User: The target is bacterial ribosomal protein uL10: MNREQKAQAVESLKERFQKTSVTLLAEYQGLTVSELTRLRQELRKNDAELKVMKNTLAGLAIKGTELEPLTKLFVGPTAVVTSAKDPVAPAKVLVKFAKEFEKAKIKGGFLSGKVMDAAQIETLSKLPSREEMLAKLLGSMNAPAQNLVNVMSAIPRKLVTVLAAIRDKKSA
The starting binder is an 82-residue minibinder: DLEEELIELVLDIVAEVRGREFNSEEDVRRFFRYVGERLAEEERRAARRYDPEEVRAMTRIFAESLPEILLEELEEKMRRAQ

Predicted structure:
């Protein structure tokens, strides 16, 4: 790659990062071509794009930007997932893929001026996507507003399991 | 925007589970009440910057997701402690 091609690649990455709502980083070493192609297709269905790029080019593209703290994550073969529209749907795809294929590991991400670690990306994947949000807004036009403390105090079935685990911890 | 602010708030709340100790049912219930109060406070702050009806609707949608997410995080935390 010559200097002009390198400069064009960096500028293209900068423009992409400026337009994005979320940036997710994943390790992809050891995935087959078929597996990586499947991941690209699923991300495309969710209005996201996966790019593999040289870490030095990615580092140059984020230098001097809010994404600069991600620099330390560009070590080893790194796939960059971006989406301009929906921060949640690409996270759902990537987290599901990482659970299916051990070699696909989430390294971190960036959302709304903040760096996220892998645990935060997993949490992000559990939230309603933009499509789910819009569907819920349309479907809830007649629903009465609930007190937020009451919403949080409703007891899900899982609470029983958690309380049992706390009791078991104390008994150990 | 509003959606991204609410996502960030939820991520912060879930992260608090990881740093807290839960040794009784009362600890869990107290934390959930605290989360509800925190969401109500943030709803009021956001309503000064965004459309109040939109804030109210979106905050409830995220809040409805939270109990199960927090309990999953707690369950995982307890499992790792064993």
């Amino acid at each position: 790659m010559n200097r002009e091609q390198k400069a064009q690649a960096v500028e293209s990455l900068k423009e992409r990062f400026q337009k994005t709502s979320v940036t997710l980083l994943a390790e992809y070493q050891g995935l087959t071509v078929s597996e990586l192609t499947r991941l690209r297709q699923e991300l495309r269905k969710n209005d996201a794009e996966l790019k593999v790029m040289k870490n030095t080019l990615a580092g140059l593209a984020i230098k001097g930007t809010e994404l600069e703290p991600l620099t330390k994550l560009f070590v080893g073969p790194t796939a960059v997932v971006t989406s301009a529209k929906d921060p949640v749907a690409p996270a759902k795809v990537l987290v599901k893929f990482a659970k299916e294929f051990e070699k696909a590991k989430i390294k971190g991400g960036f959302l709304s001026g903040k760096v996220m670690d892998a645990a935060q990306i997993e949490t992000l994947s559990k939230l309603p996507s933009r499509e789910e949000m819009l569907a819920k807004l349309l479907g809830s036009m007649n629903a009465p507003a609930q007190n937020l403390v009451n919403v949080m105090s409703a007891i899900p079935r899982k609470l029983v399991t958690v309380l049992a685990a706390i009791r078991d911890k104390k008994s150990a | 925007d509003l959606e991204e602010e609410l996502i960030e708030l939820v991520l912060d709340i879930v992260a608090e589970v990881r740093g807290r100790e839960f040794n009784s049912e009362e600890d869990v219930r107290r934390f959930f009440r605290y989360v509800g109060e925190r969401l109500a406070e943030e709803e009021r702050r956001a309503a000064r910057r965004y459309d109040p009806e939109e804030v109210r609707a979106m905050t409830r949608i995220f809040a409805e997701s939270l109990p199960e997410i927090l309990l999953e995080e707690l369950e995982e935390k307890m499992r790792r402690a064993q």
How does it sit?

Advisor: Helix 1 lies along target Leu111, Thr123, Leu124 and Leu127. Helix 2 meets target Leu148, Met152 and Leu163, while helix 3 spans target Lys126 to Ala165. All structures and outcomes here are model predictions, untested by experiment. Each variant carries replacements in the template, the best binder so far.

User: Take leucine 11 to isoleucine, glutamate 25 to valine, leucine 39 to isoleucine and phenylalanine 62 to histidine. The originals touch target Thr123/Leu124, Leu163, Met152 and Leu127/Pro128/Met133, respectively. Weaker or stronger partner?

Advisor: Weaker, the prediction suggests. Ile11 trades target Thr123 for Gln120, Val25 keeps its contact, Ile39 only grazes Met152, and His62 retains just Met133. Poorer hydrophobic packing probably contributes.

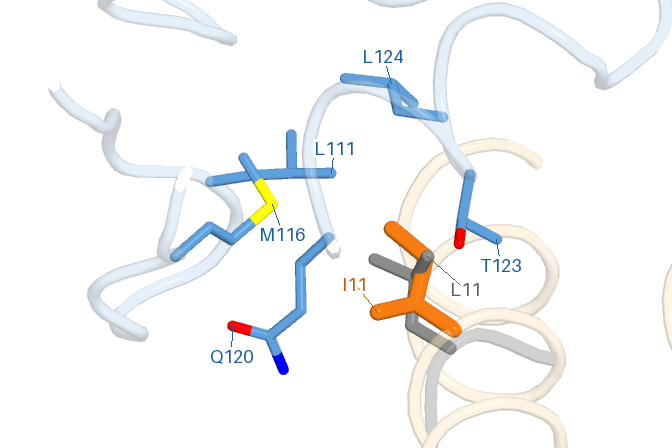
Leucine 11 to isoleucine near target Thr123 and Leu124, with the old side chain gray, the new orange and target residues blue. Here and below, any dashes link polar atoms that lie close in one sampled model; the discussion ignores those that don't recur across predictions.

User: Try isoleucine 7 to glutamine, phenylalanine 22 to aspartate, serine 24 to threonine and isoleucine 61 to methionine. Ile7 contacts target Leu111/Leu124/Leu127, the two loop residues brush Ile166, and Ile61 contacts Met133/Lys136/Leu137. How does recognition change?

Advisor: Predicted recognition worsens sharply. Gln7 keeps only target Leu127, Asp22 and Thr24 offer little, and Met61 preserves its contacts. A polar amide among leucines is a plausible culprit.

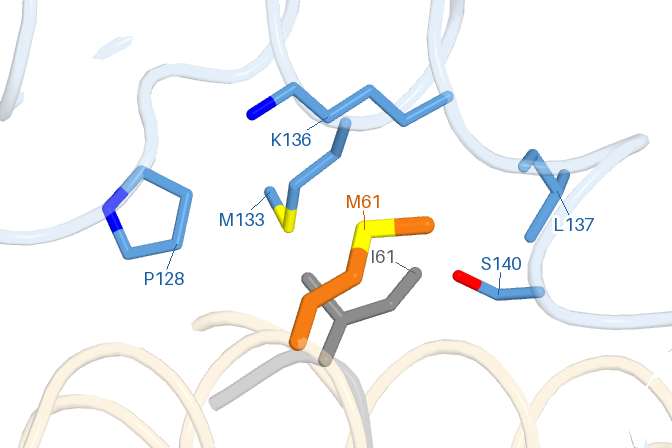
Isoleucine 61 to methionine beside target Met133, Lys136 and Leu137.

User: Glu3 and Glu72 form salt bridges with target Arg130 and Lys126. Verdict on glutamate 3 to lysine with glutamate 72 to arginine?

Advisor: Detrimental, as modelled. Lys3 finds target Asp86 instead, but Arg72 sits near Lys126 and Lys158, where like charges probably repel.

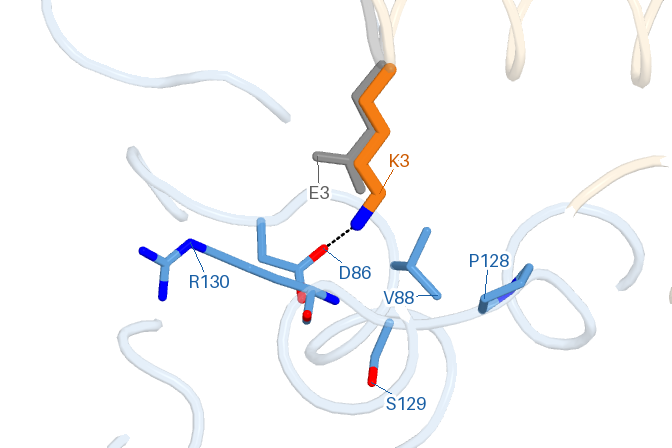
Glutamate 3 to lysine near target Asp86 and Arg130.

User: Consider glutamate 4 to lysine, phenylalanine 22 to methionine, arginine 56 to tyrosine and arginine 60 to valine. Glu4 hydrogen-bonds to target Ser21/Ser112, Phe22 grazes Ile166, Arg56 touches Ala145, and Arg60 bonds to Gln146's backbone. Does binding improve?

Advisor: No, predicted binding worsens. Tyr56 adds target Leu148 and Met22 has no stable partner. Lys4 and Val60 still pack against the target but lose their hydrogen bonds, which may explain the decline.

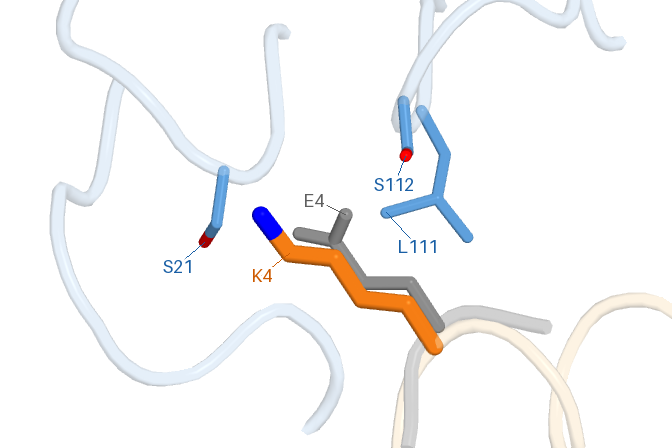
Glutamate 4 to lysine beside target Ser21, Leu111 and Ser112.

User: Glu64 and Leu70 only skim target Val151 and Met152. How would you classify glutamate 64 to serine with leucine 70 to glutamate?

Advisor: Strongly affinity-reducing in the prediction, with no reliable bound arrangement emerging. Such faint contacts don't explain that; perhaps a charge at position 70 disrupts the binder's own core.

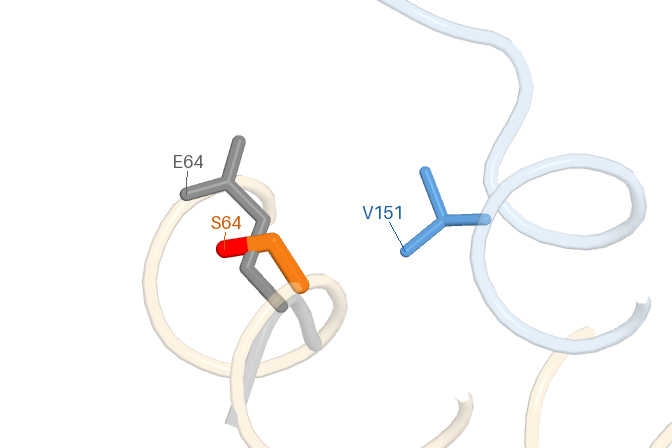
Glutamate 64 to serine near target Val151, with the variant laid onto the earlier pose.

User: Leu71 contacts target Pro156/Lys158/Leu159/Val162, and Leu74 contacts Val162. With leucine 71 to threonine and leucine 74 to valine, would binding strengthen?

Advisor: No, it is expected to stay about the same. Thr71 keeps target Lys158 and Leu159, and Val74 still reaches Val162, so smaller side chains seem sufficient. The starting design remains the template.

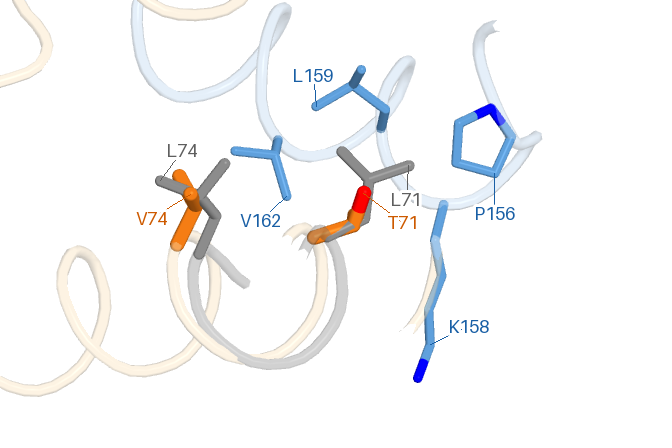
Leucine 71 to threonine and leucine 74 to valine facing target Pro156, Lys158, Leu159 and Val162.

User: Phe22 lightly touches target Ile166, and Glu72 pairs with Lys126. Do phenylalanine 22 to tyrosine and glutamate 72 to leucine make a weaker or stronger partner?

Advisor: Weaker, by prediction. Tyr22 stays marginal, while Leu72 rests against target Lys158 without a salt bridge. Both replacements of Glu72 accompany a decline, suggesting its negative charge matters.

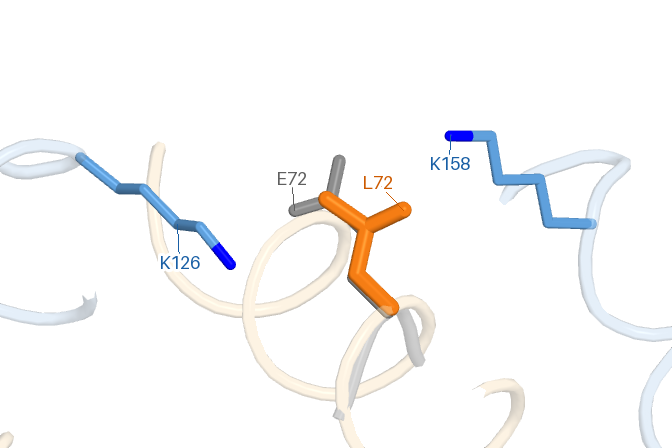
Glutamate 72 to leucine near target Lys126 and Lys158.

User: Take glutamate 3 to methionine, glutamate 53 to arginine, leucine 71 to threonine and methionine 78 to leucine. Glu3 pairs with target Arg130, Glu53 has no partner, Leu71 contacts Pro156/Lys158/Leu159/Val162, and Met78 touches Ala165. What happens to recognition?

Advisor: Predicted recognition improves, and this becomes the template. Met3 lies against target Ser129 and Arg130, while binder Asp1 takes over the salt bridge. Arg53 stays unengaged, Thr71 touches target Leu159, and Leu78 reaches Ile166. New packing at both ends may help, though no replacement is isolated.

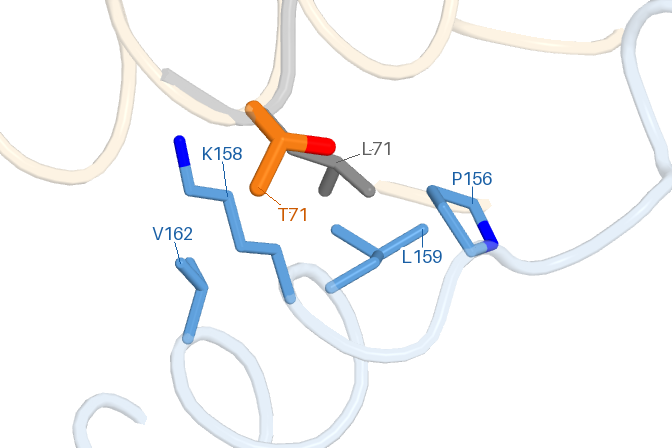
Leucine 71 to threonine near target Pro156, Leu159 and Val162.

User: Now valine 14 to serine, arginine 18 to glutamate, phenylalanine 32 to methionine and leucine 78 to phenylalanine. Val14 contacts target Thr123, Arg18 grazes it, Phe32 covers Met152/Leu159, and Leu78 meets Ile166. Verdict?

Advisor: Neutral, as computed. Ser14 hydrogen-bonds to target Thr123, Glu18 disengages, Met32 keeps only Met152, and Phe78 adds Val162. Gains and losses may cancel.

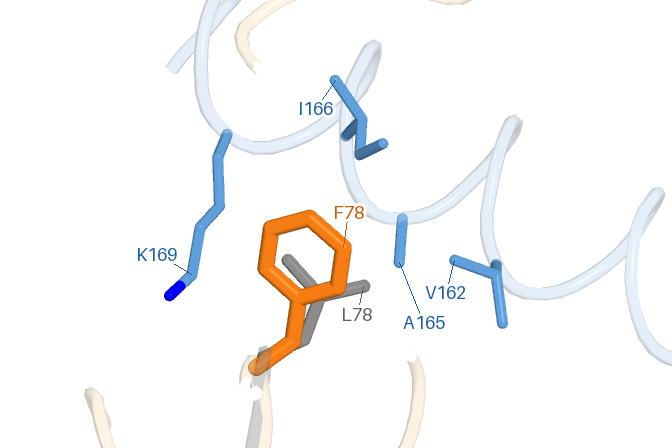
Leucine 78 to phenylalanine beside target Val162 and Ile166.

User: Phe62 contacts target Leu127/Pro128/Met133, and Pro67 now just brushes Met152. Does phenylalanine 62 to methionine with proline 67 to arginine improve binding?

Advisor: Yes, according to the prediction, and both enter the template. Met62 keeps all its partners. Arg67 hydrogen-bonds to the backbone of target Val151 and Ala154 and lies against Met152 and Pro156. Its long chain and hydrogen-bond donors plausibly suit that backbone, though the replacements come together.

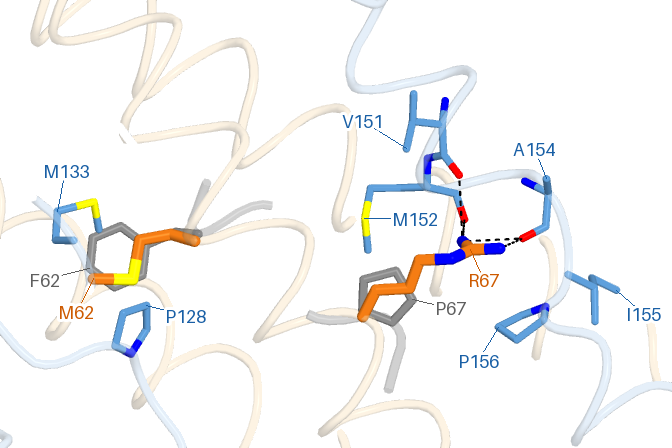
Proline 67 to arginine and phenylalanine 62 to methionine near target Met133, Val151, Met152 and Ala154.

User: Classify phenylalanine 32 to methionine, arginine 33 to lysine, methionine 58 to asparagine and isoleucine 69 to valine. Phe32 covers target Met152/Pro156/Leu159, Arg33 skims Val149/Ser153, Met58 contacts Met133/Leu137, and Ile69 contacts Thr123/Lys126.

Advisor: Neutral for predicted affinity. Lys33 stays peripheral, while Met32, Asn58 and Val69 keep only target Met152, Met133 and Lys126, respectively. The lost contacts seem dispensable.

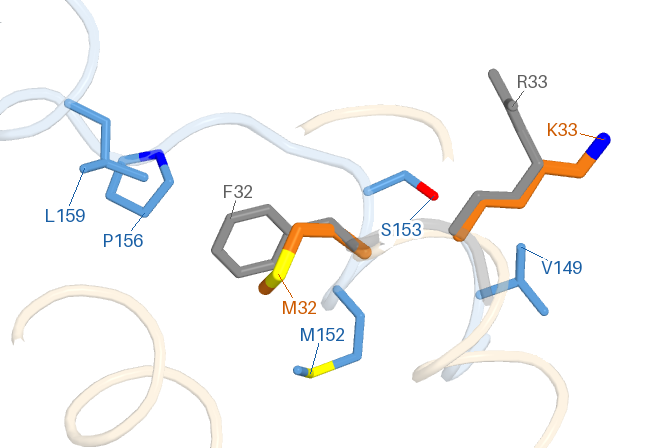
Phenylalanine 32 to methionine and arginine 33 to lysine near target Met152, Ser153 and Pro156.

User: Suppose methionine 3 to valine, leucine 39 to threonine, isoleucine 61 to phenylalanine and leucine 78 to phenylalanine. The originals touch target Ser129/Arg130, Met152, Met133/Lys136/Leu137 and Val162/Leu163/Ile166, respectively. Would binding strengthen?

Advisor: No, it is expected to weaken. Val3 loses target Ser129, Thr39 scarcely reaches Met152, Phe61 trades Leu137 for Pro128 and Glu132, and Phe78 keeps its partners. As with isoleucine, a beta-branched residue at 39 may fall short.

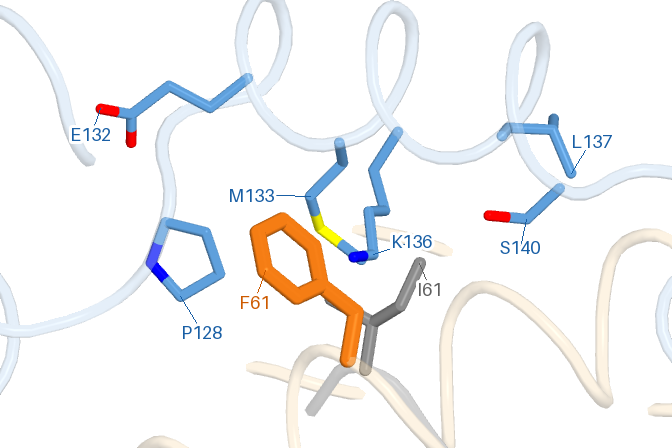
Isoleucine 61 to phenylalanine near target Pro128, Met133 and Leu137.

User: Try arginine 29 to glutamate, valine 35 to alanine, arginine 67 to proline and threonine 71 to isoleucine. Arg29 touches target Ile155, Val35 touches Met152, Arg67 bonds to Val151/Ala154, and Thr71 meets Pro156/Lys158. Weaker or stronger?

Advisor: Weaker, as modelled. Glu29 disengages, Ala35 hardly reaches target Met152, and Ile71 trades Pro156 for Leu159. Pro67 still touches Met152 but cannot donate hydrogen bonds, probably part of the cost.

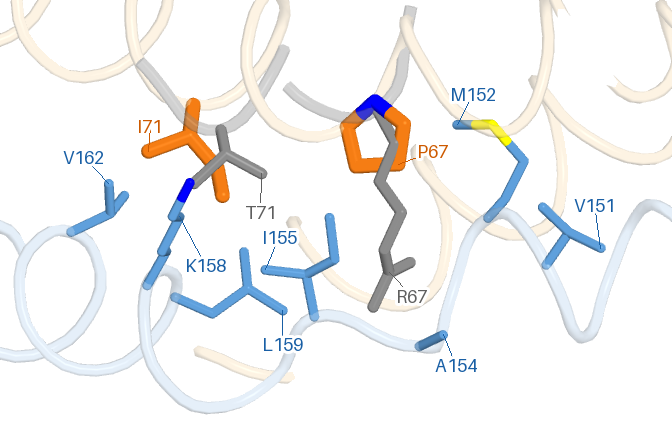
Arginine 67 to proline and threonine 71 to isoleucine near target Val151, Met152, Ala154 and Leu159.

User: Glu54 has no stable partner, and Leu74 contacts target Leu159. How do glutamate 54 to isoleucine and leucine 74 to valine alter recognition?

Advisor: Predicted recognition is essentially unchanged. Ile54 merely brushes target Leu137 and Val74 keeps Leu159, so valine again seems adequate.

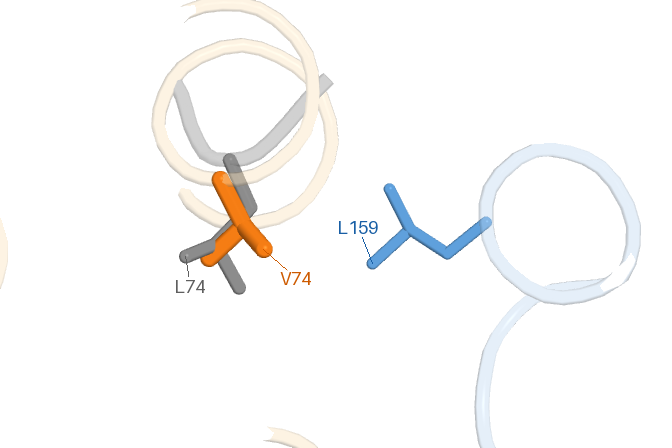
Leucine 74 to valine beside target Leu159.

User: Take leucine 11 to lysine, valine 28 to arginine, arginine 67 to phenylalanine and glutamate 75 to aspartate. Leu11 touches target Thr123, Val28 touches Leu163, Arg67 bonds to Val151/Ala154, and Glu75 meets Val162. Verdict?

Advisor: Severely detrimental in the prediction, and the binder shifts position. Lys11 moves to target Met116 and Phe67 to Val162, while Arg28 and Asp75 lose contact. Charges at packing positions and the missing backbone bonds could both contribute.

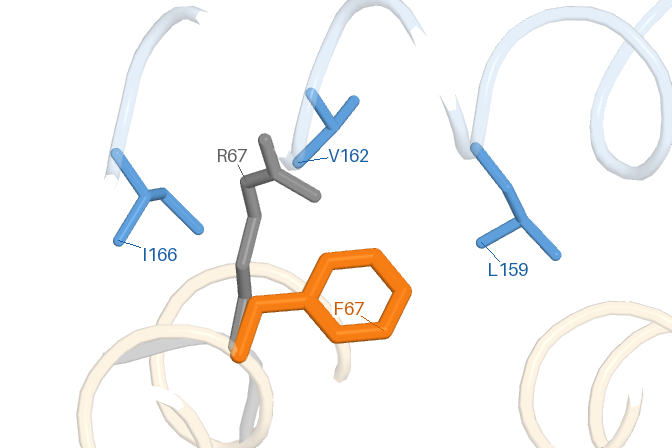
Arginine 67 to phenylalanine near target Leu159, Val162 and Ile166, with the old binder laid onto the new pose.

User: Which design comes out best?

Advisor: The template carrying Met3, Arg53, Met62, Arg67, Thr71 and Leu78: DLMEELIELVLDIVAEVRGREFNSEEDVRRFFRYVGERLAEEERRAARRYDPREVRAMTRIMAESLREILTEELEEKLRRAQ
It is predicted to bind better than the start, with a confidently modelled interface.

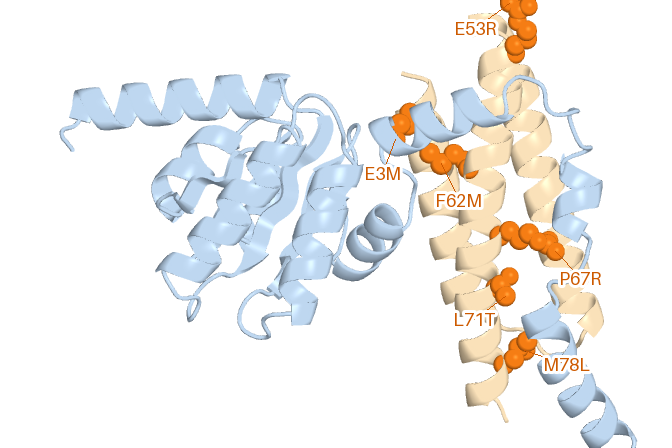
The final complex, with the target pale blue, the binder pale orange and side chains differing from the start as orange spheres.

User: What does this target want from a binder?

Advisor: With the caveat that every variant combines replacements, the predictions favor nonpolar packing in two regions. Binder Ile7, Leu11, Ile61 and methionine or phenylalanine at 62 cover the target from Thr123 to Leu137. Binder Val28, Val35, Leu39 and Leu78 meet target Met152, Leu163 and Ile166.

They also favor specific polar partners: binder Arg67 for the target backbone at Val151 and Ala154, Arg60 for Gln146, Glu4 for Ser21, and Glu72 for Lys126. Binder positions 32, 71 and 74 tolerate smaller side chains. The predictions argue against polar or charged residues at 7, 11, 28 and 70, histidine at 62, beta-branching at 39, and a positive charge at 72.